Changing a nanobody one residue at a time against a Bacillales Toprim domain-containing protein

Target sequence: MTVEKCIIVEGRSDMLKLAPIISEDVQIVCTNGTISEDALLELIEPYEECKLYTFFDADKSGERLRNLTKRIYSEAVHLLIPRTYIEVANVPSKVLAQRLREARFSVHKRYLV

Starting nanobody (VHH) sequence: EVQLLESGGGLVQPGGSLRLSCAASGFTFSEYLMYWVRQAPGKGPEWVSTISDSGKVKYYADSVKGRFTISRDNSKNTLYLQMNSLRAEDTAVYYCAKVNGGNGDLPSDYRGQGTLVTVSS

This is the structural model for those sequences.
Amino acid sequence: MTVEKCIIVEGRSDMLKLAPIISEDVQIVCTNGTISEDALLELIEPYEECKLYTFFDADKSGERLRNLTKRIYSEAVHLLIPRTYIEVANVPSKVLAQRLREARFSVHKRYLV
Amino acid sequence: EVQLLESGGGLVQPGGSLRLSCAASGFTFSEYLMYWVRQAPGKGPEWVSTISDSGKVKYYADSVKGRFTISRDNSKNTLYLQMNSLRAEDTAVYYCAKVNGGNGDLPSDYRGQGTLVTVSS
Repeated sequence: MTVEKCIIVEGRSDMLKLAPIISEDVQIVCTNGTISEDALLELIEPYEECKLYTFFDADKSGERLRNLTKRIYSEAVHLLIPRTYIEVANVPSKVLAQRLREARFSVHKRYLV
Repeated sequence: EVQLLESGGGLVQPGGSLRLSCAASGFTFSEYLMYWVRQAPGKGPEWVSTISDSGKVKYYADSVKGRFTISRDNSKNTLYLQMNSLRAEDTAVYYCAKVNGGNGDLPSDYRGQGTLVTVSS
């Protein structure tokens, strides 16, 4: 049985960009900006049994969120974008699909061409 | 040819309910993430809700959480939006939309002609 997966992103635009690419059931949750440790724990509590991933921006805010998640959930997998795009929402869907596939997500084939 | 036909709009009092439907054809409905977007007079499009291919994963804008429920019936190629506790600010044309793999704004995908919801205060 495939373990249910959860991706944590910074905002709605990131979620709306990623959700169409993924062809398996994956929960995407948004921090919606600056988030405290307690708020992050509360956000991911419903998904504690999921394989946890982060997909944050390539900037200071993203780095802070990755470090916070590492402290709470040391086994989380951190997906990265090329730094030239800065924000996940700005990354072409083909590039995002390749990163997701490399992390063993099922993605729709129409995004891999 | 992709076709999306929204229905179920109308005039309703605040606190009332409506159920929107979107009949889909021209593509394999069950393989696509679907969403609702709305556009109030004089404003740009606003994302409302998104549902995964299988119907198991659902997302809502903060403004509609707890009041709206997105659903789909893949056997009938139909997308739904149950709207409860309607407010004046929910007045808009509602569009169902199919993601086409674009990287742009929400309205860059296929959408129907829309169905008007008017909430009269």

The site on this Toprim domain-containing protein took in a helical face (Arg12, Met15, Leu16, Ala19 and Pro20), the loop and strand from Ile22 to Ile28, and His108 and Arg110 near the C-terminus. Numbering is sequential along each chain and follows no antibody scheme. All the structures and binding effects here were computed, not measured, and could be mistaken.

At the start, the nanobody's framework Trp47 and CDR1 Leu33 covered the helical face, while its Tyr32 leaned on target Arg110 and its CDR3 Val99 met target Pro20. CDR2 ran along the loop and strand, with Ser54 and Lys56 engaging target Asp25, Val57 lying alongside, and Tyr59 hydrogen bonding to the target backbone. Each design below made one change to the baseline, meaning the best design up to that point.

Introduced into the starting nanobody, N103D produced no net change in predicted binding. Asn103 in CDR3 only grazed target Lys17 and Ser93, and the aspartate did the same. A negative charge near a lysine can look attractive, but no salt bridge formed, probably because the contact was too glancing. The baseline kept Asn103.

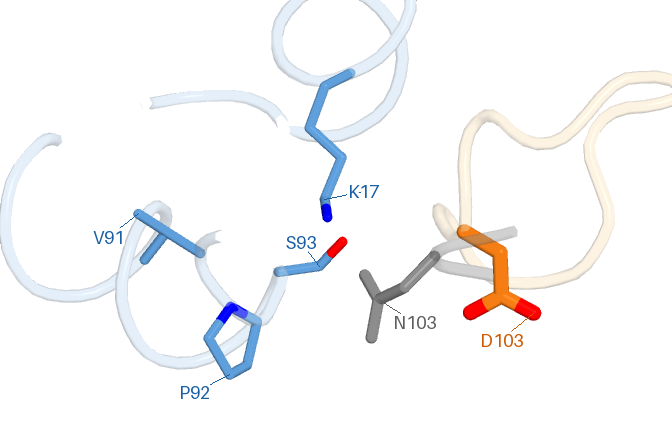
N103D near target Lys17, Val91, Pro92 and Ser93, with the old side chain in gray, the new one in orange and target residues in blue. Only one of the repeated predictions is pictured each time, with dashes for its possible hydrogen bonds; a bond that most other predictions lack is treated as absent in the text.

The computed binding call for D53S was a loss. Asp53 in CDR2 had hydrogen bonded to target His108, whereas serine made no lasting contact with the target. Serine can form hydrogen bonds too, but it is shorter and uncharged, so it probably could not stand in for the carboxylate at that distance. Asp53 stayed.

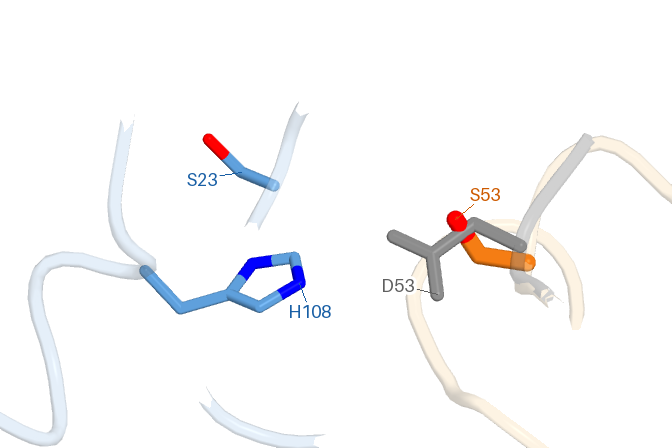
D53S, shown with target Ser23 and His108.

Applied to the baseline, T50M was predicted to favor binding. Thr50 in CDR2 had only brushed target Leu16, while methionine settled against Met15, Leu16 and Ala19. That side of the target helix is hydrophobic, and a long, flexible, nonpolar side chain plausibly filled space that the short threonine had left open. The gain came even though the nanobody's Asp53 now sat near the like charge of target Asp25. This design became the baseline.

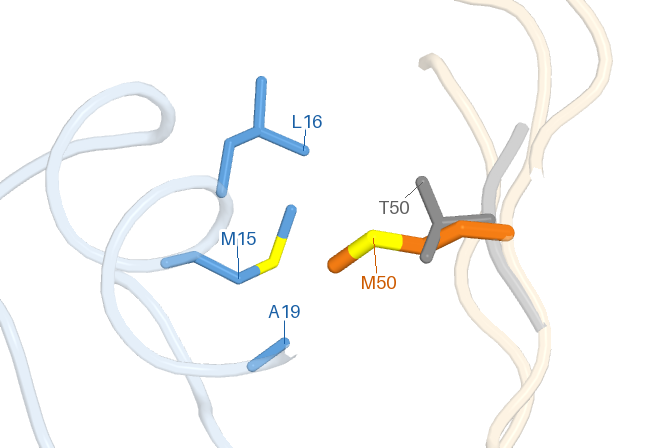
T50M, shown with target Met15, Leu16 and Ala19.

S52N improved modelled binding over that new baseline. Ser52 in CDR2 had made marginal contact with target Asp25, and asparagine formed a hydrogen bond to it. The amide reaches farther than a serine hydroxyl and is a good donor for a carboxylate. The close approach between the nanobody's Asp53 and target Asp25 also disappeared, so relief of repulsion may have contributed. Asn52 was carried forward with Met50.

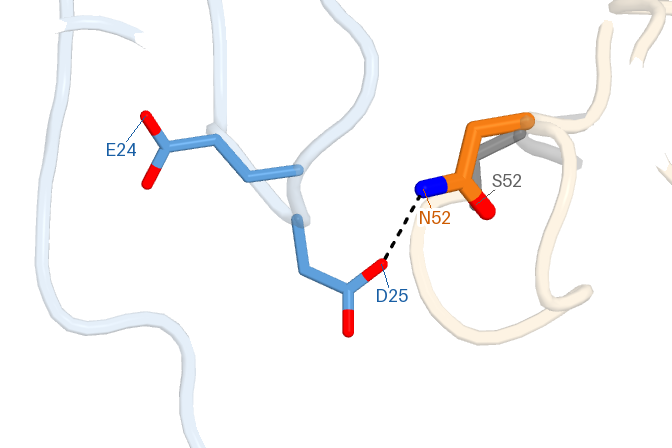
S52N beside target Glu24 and Asp25.

Compared with the baseline, the predicted outcome for D105R was a loss. Asp105 in CDR3 had been just within reach of target Lys17, while arginine found no stable partner and the nanobody shifted on the target. Its Asn52 picked up contacts with target Ala19 and the Ile22 backbone, but its Glu31 and Tyr32 let go of target Arg110, and its Leu33 left Ala19. Reversing a charge near a lysine may have prompted the shift, and the new contacts apparently did not repay what CDR1 gave up. The change was dropped.

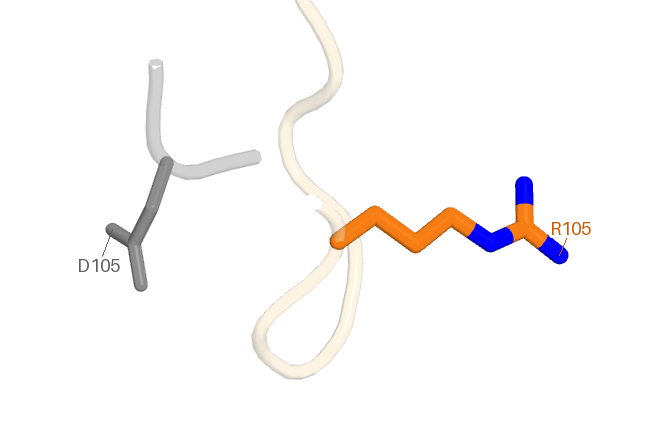
D105R, with the old binder laid onto the new pose and no target residue close enough to draw.

Introducing V57K produced a large loss in predicted binding. Val57 in CDR2 had rested against target Asp25, Val26 and Gln27. Lysine kept those contacts and added a salt bridge to target Glu4, so the contacts alone did not explain the result. One possibility is that a compact, beta-branched, nonpolar residue suited this spot beside the target strand, where a flexible, charged one was costly to hold still and shield from water. Val57 was retained.

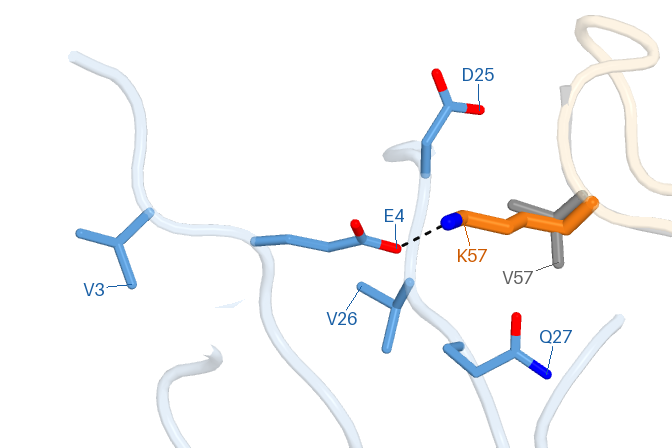
V57K among target Val3, Glu4, Asp25, Val26 and Gln27.

For G104S, the computed call was no change in binding. Gly104 in CDR3 had skimmed target Lys17 and Ser93, and serine held no persistent contact. There seemed to be little to lose here and no target partner for the added hydroxyl, so the baseline stood.

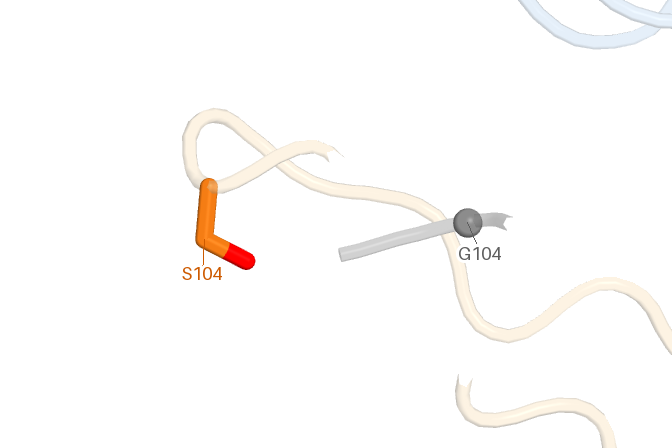
G104S, with the old binder overlaid on the new pose and no target residue within drawing range.

Applied to the baseline, E31D was predicted to be binding-neutral. Glu31 in CDR1 had hydrogen bonded through its backbone to target His108 and Arg110. Aspartate kept the bond to Arg110, and losing the one to His108 carried no evident cost. Because this position worked through its main chain, side-chain length probably mattered little. Glu31 remained.

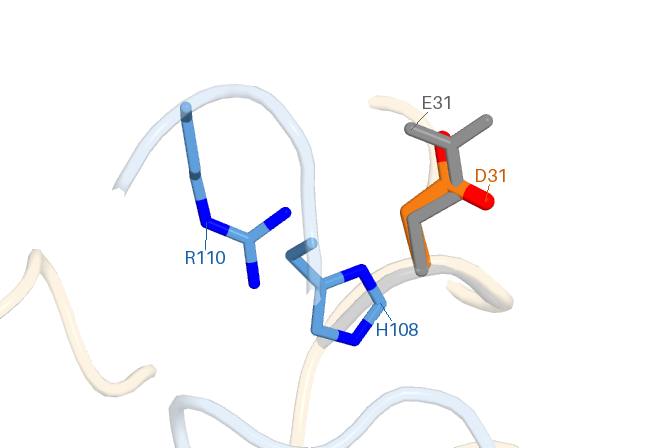
E31D, shown with target His108 and Arg110.

N100W improved predicted binding. Asn100 in CDR3 had made no consistent contact with the target, whereas tryptophan lay against target Leu16, which the nanobody's Trp47 and Met50 already touched. The large indole ring likely extended the hydrophobic cover over the helix, enough to outweigh the loss of contact between the nanobody's Val99 and target Pro20. Trp100 joined Met50 and Asn52 in the baseline.

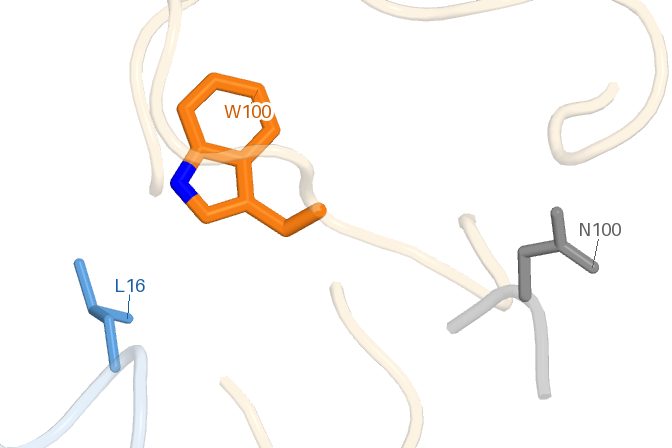
N100W and target Leu16, with the old binder laid onto the new pose.

Against that baseline, the modelled outcome for Y32R was a large loss. Tyr32 in CDR1 had lain against target Arg110, but the variant could not be placed on the target with any confidence, so its contacts were unknown. An aromatic ring is a good partner for an arginine side chain, and replacing it with another positive charge plausibly traded that packing for repulsion. The change was discarded.

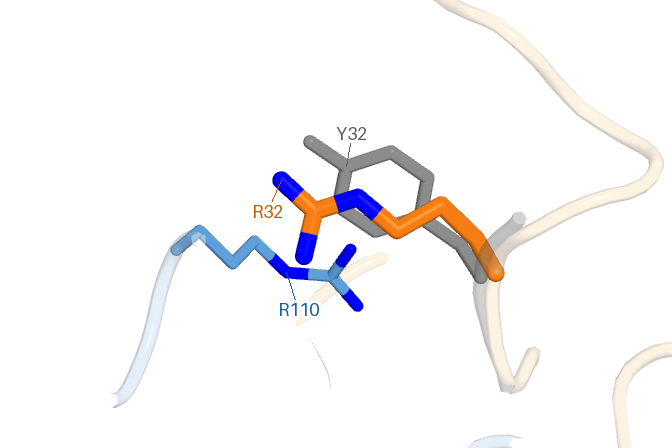
Y32R and target Arg110, with the variant laid onto the earlier design's pose.

Putting V57I into the baseline produced no net change in computed binding. Isoleucine sat against target Asp25, Val26 and Gln27 just as valine had. Nearby, the nanobody's Lys56 gained contact with target Met1, while its Tyr59 lost a hydrogen bond to the target Val26 backbone. Taken with V57K, this suggested that the position suited a nonpolar, beta-branched residue, with no reward for an extra carbon. Valine stayed.

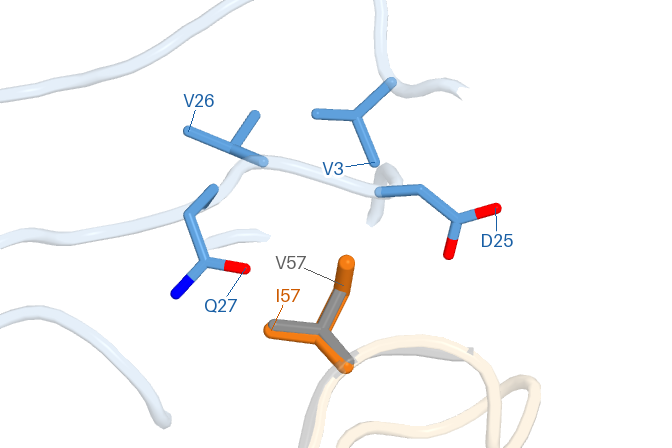
V57I among target Val3, Asp25, Val26 and Gln27.

The predicted binding call for Y35K was a large loss. Tyr35 in CDR1 had only light contact with target Leu16 and Pro20, and lysine had none that held. The larger differences lay elsewhere: the nanobody's Met50 came away from target Met15 and Ala19, and its Trp100 from Leu16, although its Val99 regained Pro20. The tyrosine probably supported the side chains covering the helix, a job for which a charged, flexible lysine is poorly suited. Sparse direct contact did not make Tyr35 expendable, and it was kept.

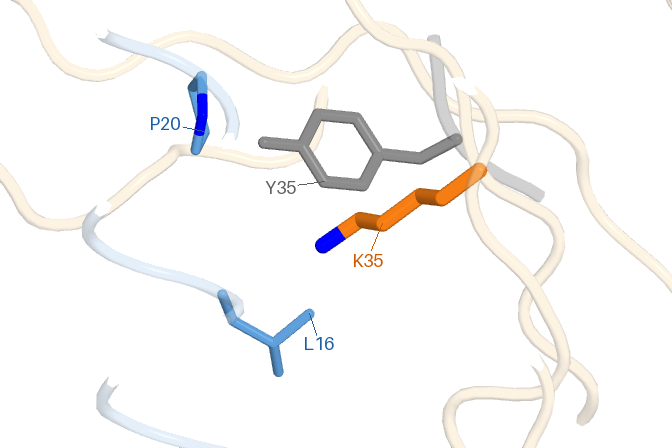
Y35K, shown with target Leu16 and Pro20.

Applied to the baseline, Y32E was computed to disfavor binding. Glutamate replaced the tyrosine's packing against target Arg110 with a salt bridge. However, the nanobody's Glu31 lost its backbone hydrogen bond to Arg110, and its Asp53 lost the bond to target His108 and came close to the negative charge of target Asp25. The new charge pair apparently was worth less than the ring and the surrounding hydrogen bonds. The baseline was unchanged.

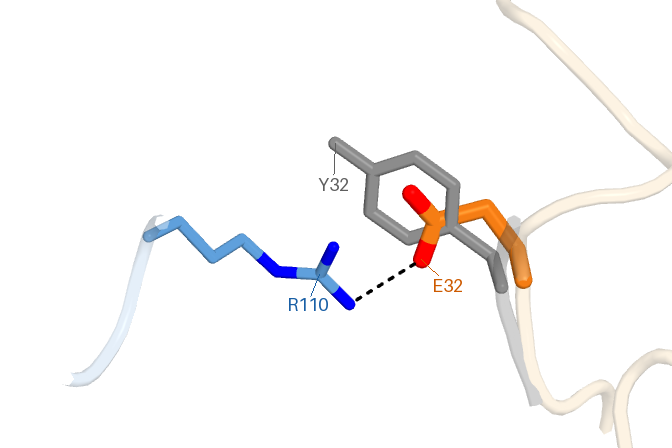
Y32E beside target Arg110.

S54I sharply weakened predicted binding. Ser54 in CDR2 had hydrogen bonded to target Asp25, which isoleucine scarcely reached. The nanobody's Lys56 also lost its salt bridge to Asp25, instead contacting target Met1 and bonding to the backbone of Met1 and Thr2. Swapping a small hydroxyl for a bulky hydrocarbon probably broke up the polar cluster around the carboxylate, and contacts at the target's N-terminus did not compensate. Ser54 stayed.

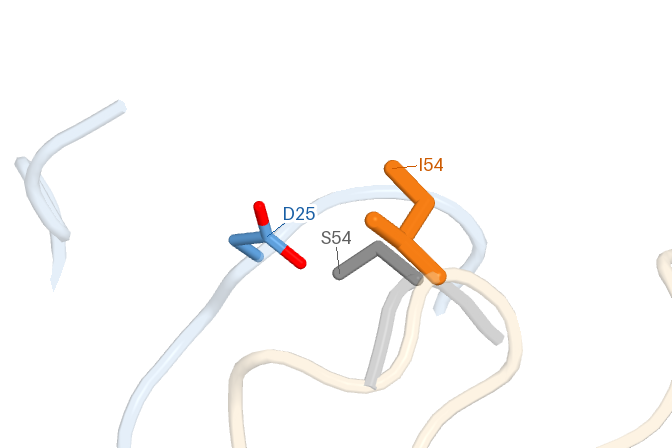
S54I beside target Asp25.

Relative to the baseline, the predicted outcome for E31T was a wash. Threonine kept the backbone hydrogen bonds that Glu31 had made to target His108 and Arg110, despite its different shape and lack of charge. As with E31D, the main chain seemed to be what counted. The change was not carried forward.

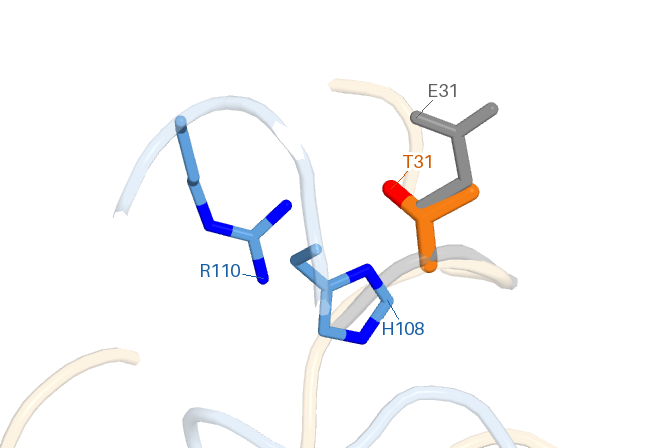
E31T, shown with target His108 and Arg110.

Introduced into the baseline, G104P left modelled binding about where it was. Gly104 had no sustained target contact in this baseline, and neither did proline. Proline restricts the backbone far more than glycine does, so its tolerance here, like that of serine, suggested that this part of CDR3 contributed little to the interface. Gly104 remained.

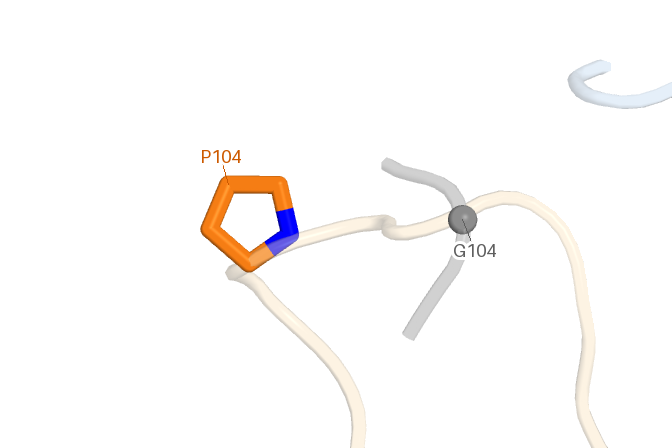
G104P, with the old binder laid onto the new pose and no target residue near enough to show.

The computed call for Y32D was a loss of binding. Like glutamate, aspartate formed a salt bridge with target Arg110 in place of the tyrosine's packing. The nanobody's Glu31 lost its backbone bonds to target His108 and Arg110, and its Asp53 again lost His108 and sat near target Asp25. Since arginine, glutamate and aspartate all fell short of tyrosine, the likeliest reading was that the ring's packing mattered more than charge of either sign. Tyr32 was kept.

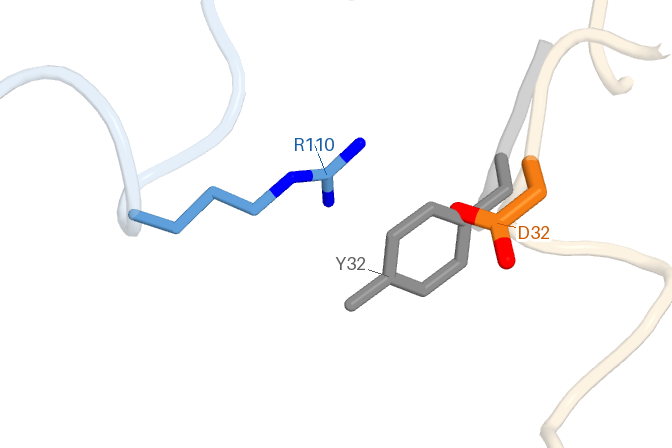
Y32D beside target Arg110.

The best design overall carried T50M, S52N and N100W. It was predicted to bind far better than the starting nanobody, and its interface was modelled with confidence.

Final sequence: EVQLLESGGGLVQPGGSLRLSCAASGFTFSEYLMYWVRQAPGKGPEWVSMINDSGKVKYYADSVKGRFTISRDNSKNTLYLQMNSLRAEDTAVYYCAKVWGGNGDLPSDYRGQGTLVTVSS

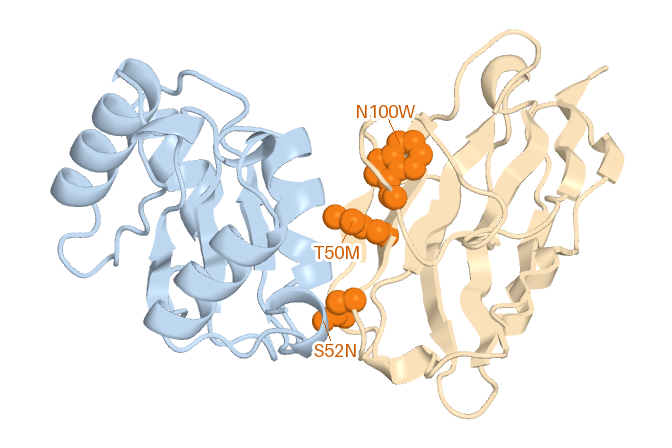
The whole final complex, with the target in pale blue, the nanobody in pale orange and the side chains that differ from the start as orange spheres.

Taken together, the predictions favored generous nonpolar cover over the target helix at Met15, Leu16, Ala19 and Pro20. On the nanobody, that meant Leu33 and Trp47, a long hydrophobic side chain at 50 and a large aromatic one at 100, with Tyr35 apparently supporting them. Around target Asp25 they favored hydrogen bond donors and a positive charge, supplied by Asn52, Ser54 and Lys56. Along the target strand they favored valine or isoleucine at 57, next to a Tyr59 that bonded to the target backbone. Leu33, Trp47, Lys56 and Tyr59 were never varied, so their roles rested on contacts alone.

Near the target's C-terminus, the predictions favored the nanobody's Asp53 for His108 and its Tyr32 ring for Arg110, with position 31 contributing through its backbone. The side chains tried at 31, 103 and 104 made little difference. The changes to avoid were a charged residue at 32, lysine at 35 or 57, serine at 53, a bulky nonpolar residue at 54 and arginine at 105. At this site, extending a side chain toward a chemically matching patch fared better in the predictions than trading an established nonpolar or aromatic residue for a new salt bridge.